Interviewer: The target is GrlR, a negative regulator of type III secretion: MKNGLYAVNFRSNNQDYGSGIVSVNNDAVNGGDFGFYYQGKFSGNQIKLSVRQFNSNAQSVFGPLNNFHLILSISDEGNNGYLLEGHVAENASFRLQVTAKKVADLTC

The starting antibody Fv, numbered sequentially along each chain, is: VH: EVQLVQSGAEVKKPGSSVKVSCKASGGTFSYSLISWVRQAPGQGLEWMGAIKVMFGTTNYAQKFQGRVTITADESTSTAYMELSSLRSEDTAVYYCARRDIYIPDAYYWGQGTLVTVSS VL: NFMLTQPHSVSESPGKTVTISCTRSSGRIDFFNVQWYQQRPGSAPTTVIYENDKRPSGVPDRFSGSIDSSSNSASLTISGLKTEDEADYYCQSVSVYGPGMIFGGGTKLTVL

Predicted complex (target, then binder):
């Protein structure tokens, strides 16, 4: 995944939809939304992304899950866009897709 | 069992606004994802937007962005959809539909509200 | 984004079985749950299938849903057809590329 600041949108298999922002710097991914932050590092086309609640009033797209890991695979969609697909590491029946679109270069 | 009762039919002039209400009973209103779906005469179903009541977060179809406003009042267990700058092609039956955000569940539908836009 | 394609109409005799198809144009049908709605003339839609193959309370077990990954389609099957099953039927799914529900074009079921 190219370095940059990305707008992300995500949809769970139970149809919940959400959005956030991430930075990507040399395969390191750091980001968040209103209620959760995400951290991980790509190994090839795969990432294990830690997802942690920081706002107790927020809900994930998986309902009650507030502290979990995502196993995601990435594919290039062109035009600085990517599609990621995967599942919750702790329960593979919870699946999601993620779109990422580059919105800016990183500073410094 | 979840039930949704919508406000009555309305006749509007082009350029005006309409606000349709959707009162929910049964279930926990705060756990609602409420979608608004319209159906023009003889046509299929078209999604307009939705609100997650607990969080107040809204999403709108791009076609209606800037014309539609969806709100909810937890004290009355009522959701609202307001469509502004009405045109004749906005003549349709407007439905609300509700599902639970925590438990995978079926959508339950309101009875529909006919909005007629005519000069 | 994507489309859900349904036949415009289907017909079958009382007591027989009908299957209504719903084909997804892009993305996988088996990733996001598919719902089916019944709409009788002059009435609001009602859910007959959710989460691909589950029936809400009060929906008879002669209604069933299925997914075929190889044809990228969902199907609604109605066995033991009754005249009261005469209605429009819509499939519905979602994608990651937008926040909304996407409906099929609808299928008019006639029971002759």
């Amino acid at each position: 995944m190219k370095n940059g600041l990305y707008a992300v949108n995500f949809r769970s298999n139970n149809q919940d939809y959400g959005s956030g922002i991430v930075s990507v710097n040399n395969d390191a991914v750091n980001g968040g939304d209103f209620g959760f932050y995400y951290q991980g590092k790509f190994s090839g086309n795969q990432i294990k992304l830690s997802v942690r609640q920081f706002n107790s009033n927020a809900q994930s797209v998986f309902g009650p899950l507030n502290n979990f890991h995502l196993i995601l695979s990435i594919s290039d969609e062109g035009n600085n866009g990517y599609l990621l697909e995967g599942h919750v590491a702790e329960n593979a029946s919870f699946r999601l897709q993620v779109t990422a679109k580059k919105v800016a270069d990183l500073t410094c | 069992e979840v039930q949704l009762v919508q406000s009555g039919a309305e006749v509007k002039k082009p350029g005006s606004s309409v606000k349709v209400s959707c009162k929910a009973s049964g279930g926990t209103f705060s756990y609602s994802l409420i979608s608004w779906v319209r159906q023009a005469p003889g046509q299929g179903l078209e999604w307009m937007g939705a609100i997650k009541v607990m969080f107040g977060t809204t999403n709108y179809a791009q076609k209606f962005q800037g014309r539609v406003t969806i709100t909810a009042d937890e004290s009355t267990s009522t959701a609202y959809m307001e469509l502004s700058s009405l045109r004749s092609e906005d003549t349709a039956v407007y439905y609300c539909a509700r599902r639970d955000i925590y438990i995978p569940d079926a959508y339950y539908w309101g009875q529909g509200t006919l909005v007629t836009v005519s000069s | 984004n994507f489309m859900l394609t349904q036949p415009h109409s289907v017909s079958e005799s009382p007591g027989k079985t009908v299957t209504i198809s719903c084909t997804r144009s892009s993305g996988r049908i088996d990733f996001f749950n598919v719902q089916w709605y019944q709409q009788r003339p002059g009435s609001a839609p009602t859910t007959v299938i959710y989460e691909n193959d589950k029936r809400p309370s009060g929906v008879p077990d002669r209604f069933s849903g299925s997914i075929d990954s190889s044809s990228n389609s969902a199907s609604l099957t109605i066995s033991g057809l009754k005249t009261e099953d005469e209605a429009d039927y819509y499939c519905q799914s979602v994608s990651v590329y937008g926040p909304g529900m996407i409906f099929g074009g609808g299928t008019k079921l006639t029971v002759l």

Designer: Every structure and change in binding discussed here is computed, not measured.

Interviewer: Take H:Y102A with L:F31Y, where H: and L: mark the heavy and light chains and target residues have no prefix. H:Y102 rests against Q59 and G63, while L:F31 lies across E85, R95, L96 and Q97, its backbone bonding to R95. With both mutations, would binding get stronger?

Designer: No, it is predicted to weaken. The alanine hardly reaches the target. The new tyrosine hydrogen-bonds to the L96 backbone but gives up E85 and R95. H:I101 also loses Q59, and L:R28 its salt bridge with E85. These losses probably outweigh the gains, which include a bond from H:K52 to the Y17 backbone, but neither mutation can be blamed alone.

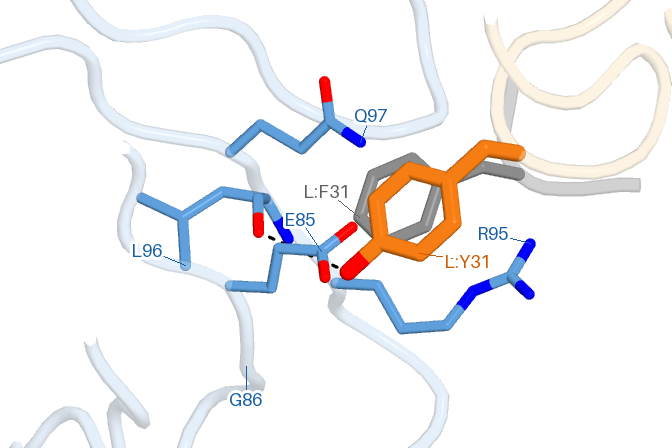
L:F31Y, with the old side chain gray, the new one orange, and target residues E85, G86, R95, L96 and Q97 blue. The close-ups each come from a single predicted structure, whose polar contacts are dashed; the text follows the consensus of the predictions, so the two can differ.

Interviewer: L:P99 sits against Y17, and its backbone hydrogen-bonds to R11. After L:P99L, does the antibody bind more or less avidly?

Designer: Far less avidly, by prediction, and no reliable pose emerges. Proline restricts the backbone, so it may hold CDR-L3 in the shape that meets R11, which a bulkier, more flexible leucine might not do.

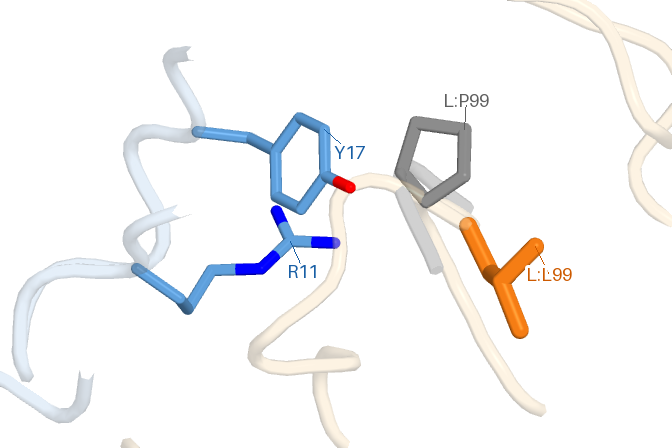
L:P99L overlaid on the incumbent's pose, beside R11 and Y17.

Interviewer: The L:D30 backbone bonds to R95, and L:F32 covers R11, S12, N13 and Q97. Is L:D30S with L:F32Y harmful or helpful to the complex?

Designer: Very harmful, the prediction says, and the design cannot be placed with confidence. The added hydroxyl may crowd a close fit, or the aspartate may help shape CDR-L1. The pair doesn't separate these possibilities.

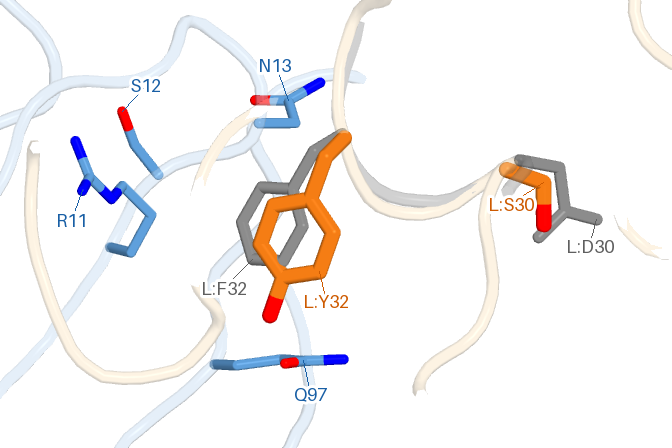
L:F32Y and L:D30S overlaid on the incumbent's pose, with R11, S12, N13 and Q97.

Interviewer: H:K52 only grazes D16 and Y17. Does H:K52V make the antibody stick better?

Designer: No, modelled binding gets worse. The antibody adopts a different pose, with the valine against E90. A positive charge near the acidic D16 may help set the original orientation, even with little direct contact.

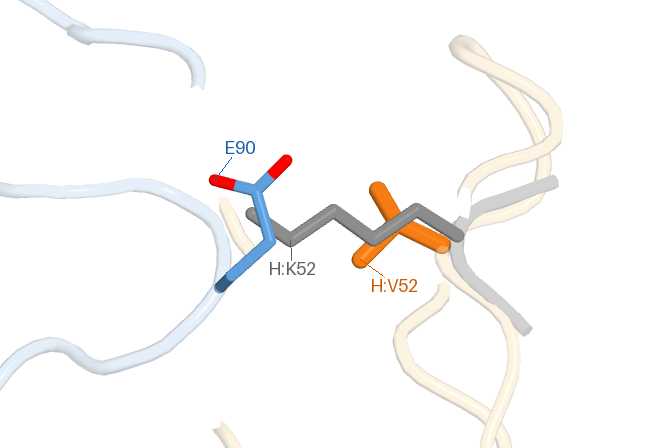
H:K52V beside E90, with the incumbent overlaid on the new pose.

Interviewer: Neither H:Y31 nor H:L33 has a consistent contact with the target. Is H:Y31N with H:L33K likely to strengthen binding?

Designer: Yes, predicted binding improves, and this design becomes the incumbent, the best so far and the base for further mutations. The contacts don't explain the gain. The asparagine finds no regular partner, and the lysine sits near R11, another positive charge. Attraction to D16 might compensate, but neither mutation can take the credit alone.

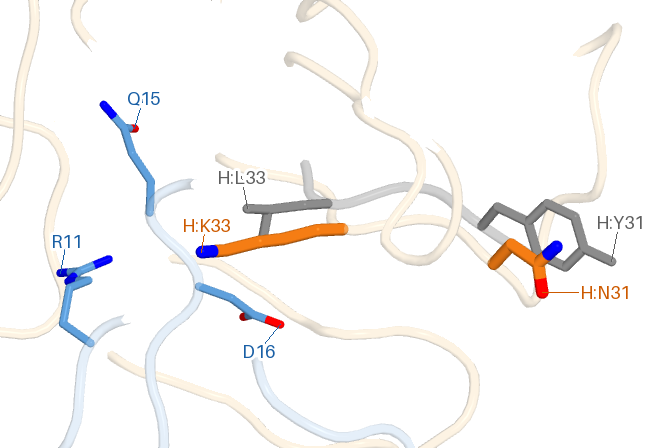
H:L33K and H:Y31N, with R11, Q15 and D16.

Interviewer: H:F55 leans on the target loop at N57, A58 and Q59. If the antibody carried H:F55Y, would binding get stronger?

Designer: No, it is expected to stay about the same, so phenylalanine stays. Tyrosine keeps the packing and adds hydrogen bonds to that loop's backbone. Those may only repay the cost of taking the hydroxyl out of water.

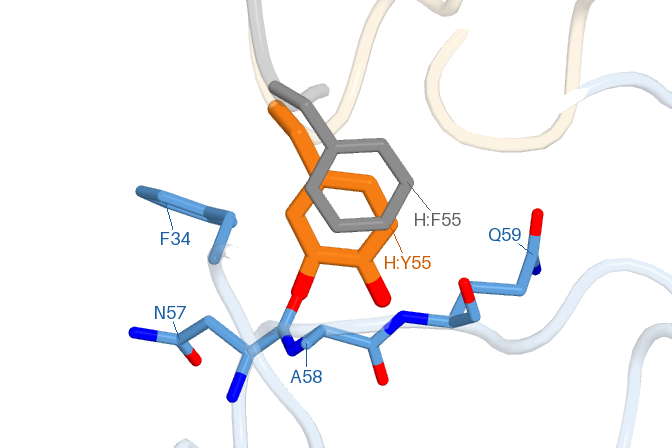
H:F55Y beside F34, N57, A58 and Q59.

Interviewer: L:V96 nestles among the strand residues F10, R11, Q97, V98 and T99. After L:V96H, is binding more or less avid?

Designer: Much less avid, according to the prediction, with no trustworthy pose to inspect. Histidine is larger and more polar than valine, and either property could be unwelcome in this spot.

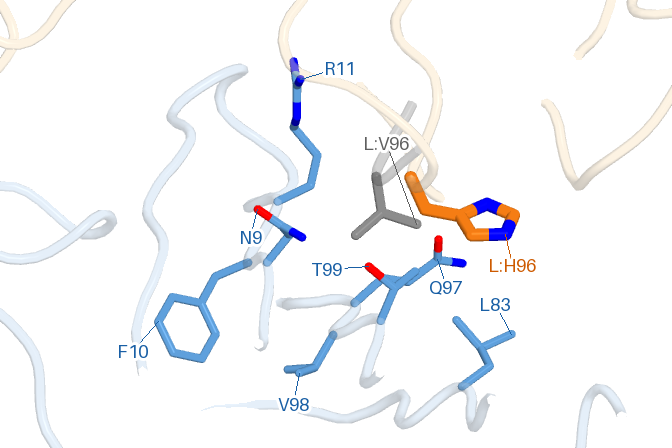
L:V96H overlaid on the incumbent's pose, among F10, R11, Q97, V98 and T99.

Interviewer: And L:V96T, replacing the same valine against the same strands: harmful or helpful?

Designer: It is computed to be very harmful, and again the pose is uncertain. Threonine has nearly valine's shape, with a hydroxyl replacing a methyl, so bulk alone cannot explain both results. The site probably needs a nonpolar side chain, since burying a polar group without a partner is costly.

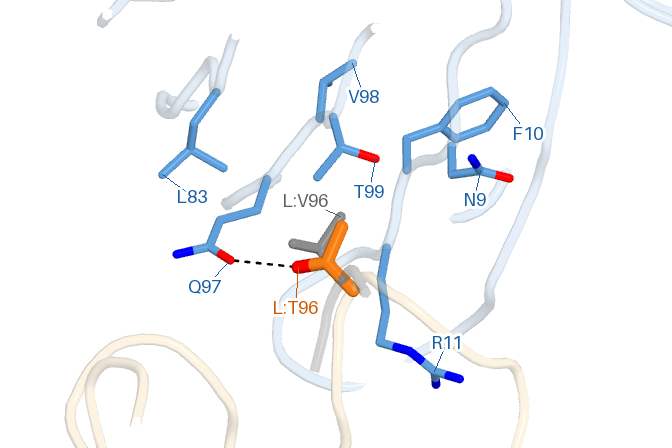
L:V96T overlaid on the incumbent's pose, among F10, R11, Q97, V98 and T99.

Interviewer: H:M54 just brushes N57. Does H:M54H make the antibody stick better?

Designer: No, predicted binding stays roughly where it is, and the incumbent stands. Histidine makes no lasting contact, and the methionine apparently has little to lose.

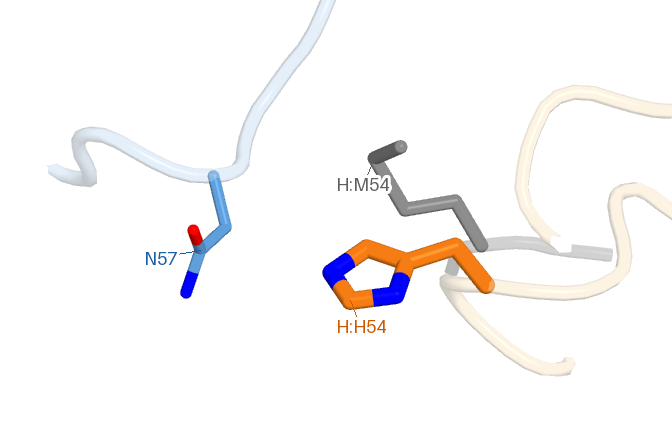
H:M54H, shown with N57.

Interviewer: L:N33 hydrogen-bonds to N13 and Q15 through its backbone and to N14 through its side chain. L:Y97 bonds to E77 and lies against it and T99. Is L:N33K with L:Y97K likely to strengthen binding?

Designer: No, it is predicted to weaken it greatly. L:K33 keeps only the backbone bond to Q15, and L:K97 merely skims Y17 and T99, forming no salt bridge with E77. The bonds from L:F31 to R95 and L:Q35 to Q15 also disappear. Extra positive charge may suit the region around R11 poorly, though each lysine's share is unknown.

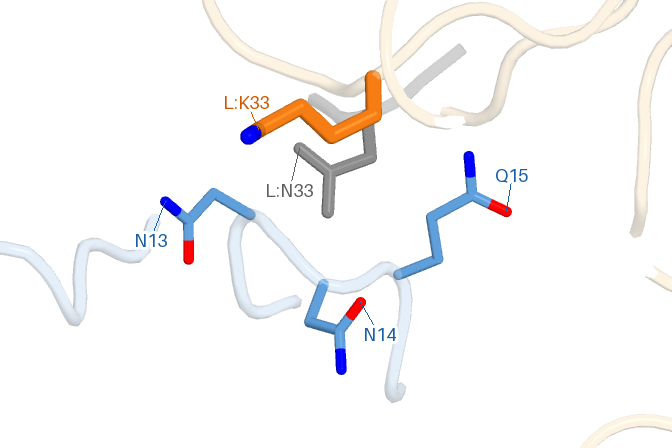
L:N33K beside N13, N14 and Q15.

Interviewer: L:F31 spans E85 and R95 through Q97, and L:Y97 holds E77 and T99. With L:F31D and L:Y97V, would binding get stronger?

Designer: No, modelled binding falls sharply, leaving no dependable pose. Both aromatic rings are gone, valine cannot replace the bond to E77, and aspartate may repel E85. Any of these could contribute.

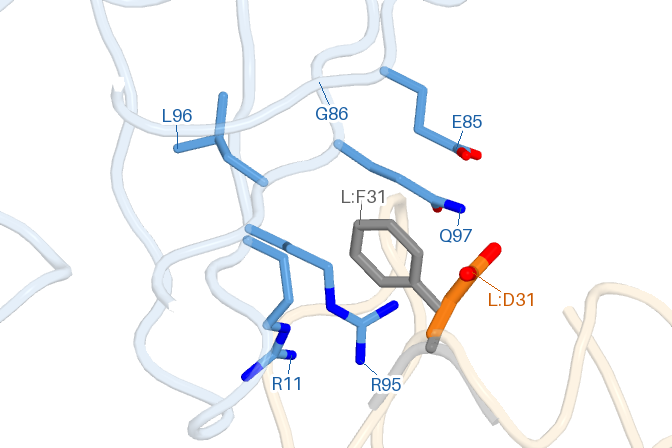
L:F31D overlaid on the incumbent's pose, near E85, R95, L96 and Q97.

Interviewer: L:Q35 hydrogen-bonds to Q15. After L:Q35H, does the antibody bind more or less avidly?

Designer: More avidly, the prediction suggests, so it joins H:Y31N and H:L33K in the incumbent. Histidine scarcely meets Q15, while H:F55 gains contact with F34. A small shift across the interface may be responsible, but the local contacts don't account for the improvement.

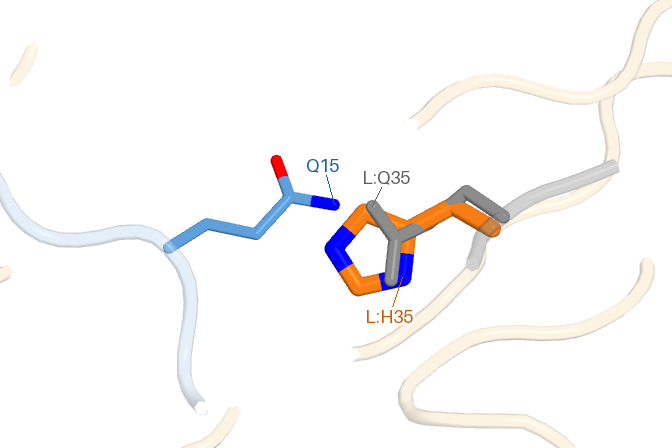
L:Q35H, shown with Q15.

Interviewer: In this incumbent, L:N33 bonds to N13 and Q15 through its backbone, and its side chain also bonds to the N13 backbone. Is L:N33D harmful or helpful?

Designer: Neither; it is predicted to be roughly neutral and isn't kept. Aspartate loses the side-chain bond but preserves the backbone ones, which suggests that they matter more. The design with lysine here loses the backbone pairing with N13, although its second mutation clouds the comparison.

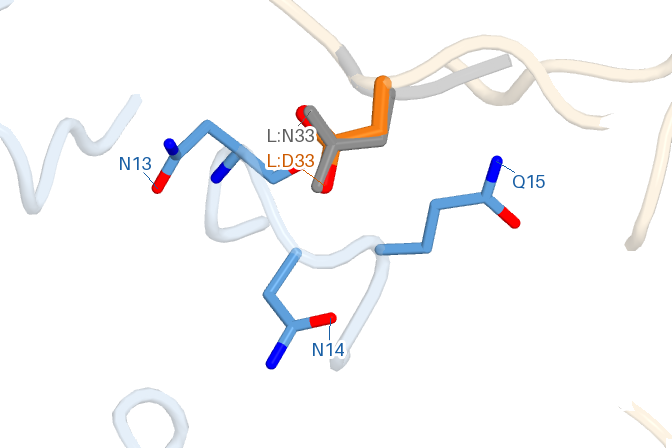
L:N33D beside N13, N14 and Q15.

Interviewer: L:F31 still lies over E85, R95, L96 and Q97. Is L:F31E, on its own, likely to strengthen binding?

Designer: No, a large loss is predicted, and the placement becomes unreliable. This time the position is isolated. Glutamate might be imagined pairing with R95, but it removes a broad nonpolar ring and brings negative charge toward E85. The paired designs with tyrosine and aspartate are also consistent with a preference for phenylalanine.

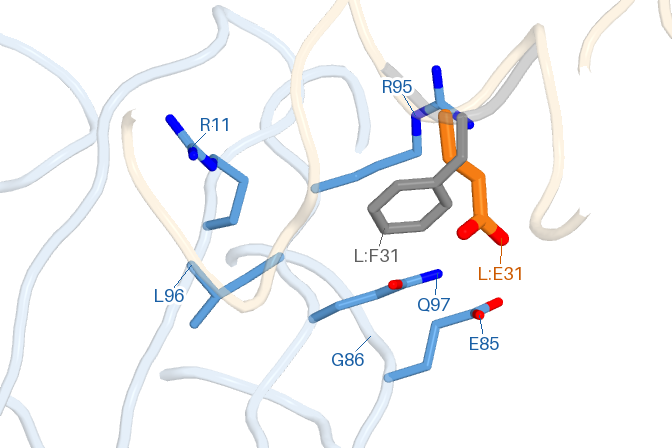
L:F31E overlaid on the incumbent's pose, near E85, R95, L96 and Q97.

Interviewer: H:I101 presses against Q59 and bonds to it through its own backbone. Does H:I101P make the antibody stick better?

Designer: Yes, computed binding improves, and the mutation is kept. Proline has only glancing contact with Q59 and G63, but H:N31 now hydrogen-bonds to Q59, and H:F55 trades Q59 for N55. Proline may stiffen CDR-H3 and let the neighboring loops settle more favorably.

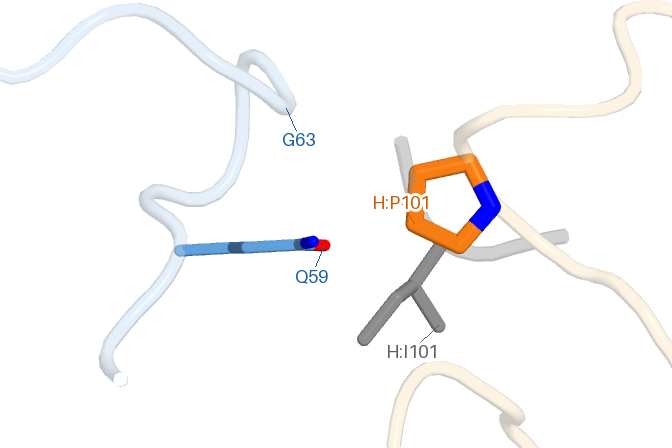
H:I101P beside Q59 and G63.

Interviewer: Which design is best overall?

Designer: The one carrying H:Y31N, H:L33K, H:I101P and L:Q35H. It is predicted to bind far better than the start, and its modelled interface is confident. Its sequence is: VH: EVQLVQSGAEVKKPGSSVKVSCKASGGTFSNSKISWVRQAPGQGLEWMGAIKVMFGTTNYAQKFQGRVTITADESTSTAYMELSSLRSEDTAVYYCARRDPYIPDAYYWGQGTLVTVSS VL: NFMLTQPHSVSESPGKTVTISCTRSSGRIDFFNVHWYQQRPGSAPTTVIYENDKRPSGVPDRFSGSIDSSSNSASLTISGLKTEDEADYYCQSVSVYGPGMIFGGGTKLTVL

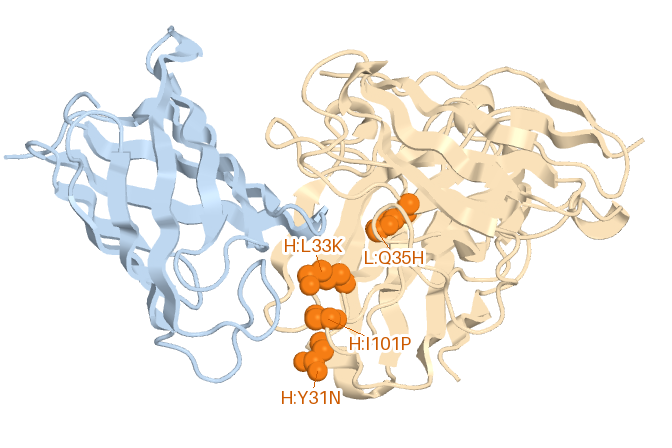
The whole final complex, with the target pale blue, the antibody pale orange, and side chains that differ from the start as orange spheres.

Interviewer: So what does GrlR want from a binder?

Designer: The predictions favor nonpolar light-chain residues against its strands, most clearly phenylalanine at L:31 and valine at L:96, along with proline at L:99, where the CDR-L3 backbone bonds to R11. L:F32 and L:Y97 also look worth keeping, though that evidence comes from paired mutations. At L:33, asparagine or aspartate preserves the backbone bonds to N13 and Q15, and at L:35 histidine is preferred to glutamine.

On the heavy chain, they favor lysines at H:33 and H:52, both salt-bridged to D16 in the final model, and asparagine at H:31 facing Q59, though H:31 and H:33 are only assessed together. Proline suits H:101, either phenylalanine or tyrosine serves at H:55, and H:54 tolerates histidine.

They argue against polar side chains at L:96, acidic ones at L:31, leucine at L:99, valine at H:52, and lysines at L:33 and L:97 together. Keeping the light chain's close fit appears to matter more than adding hydrogen bonds.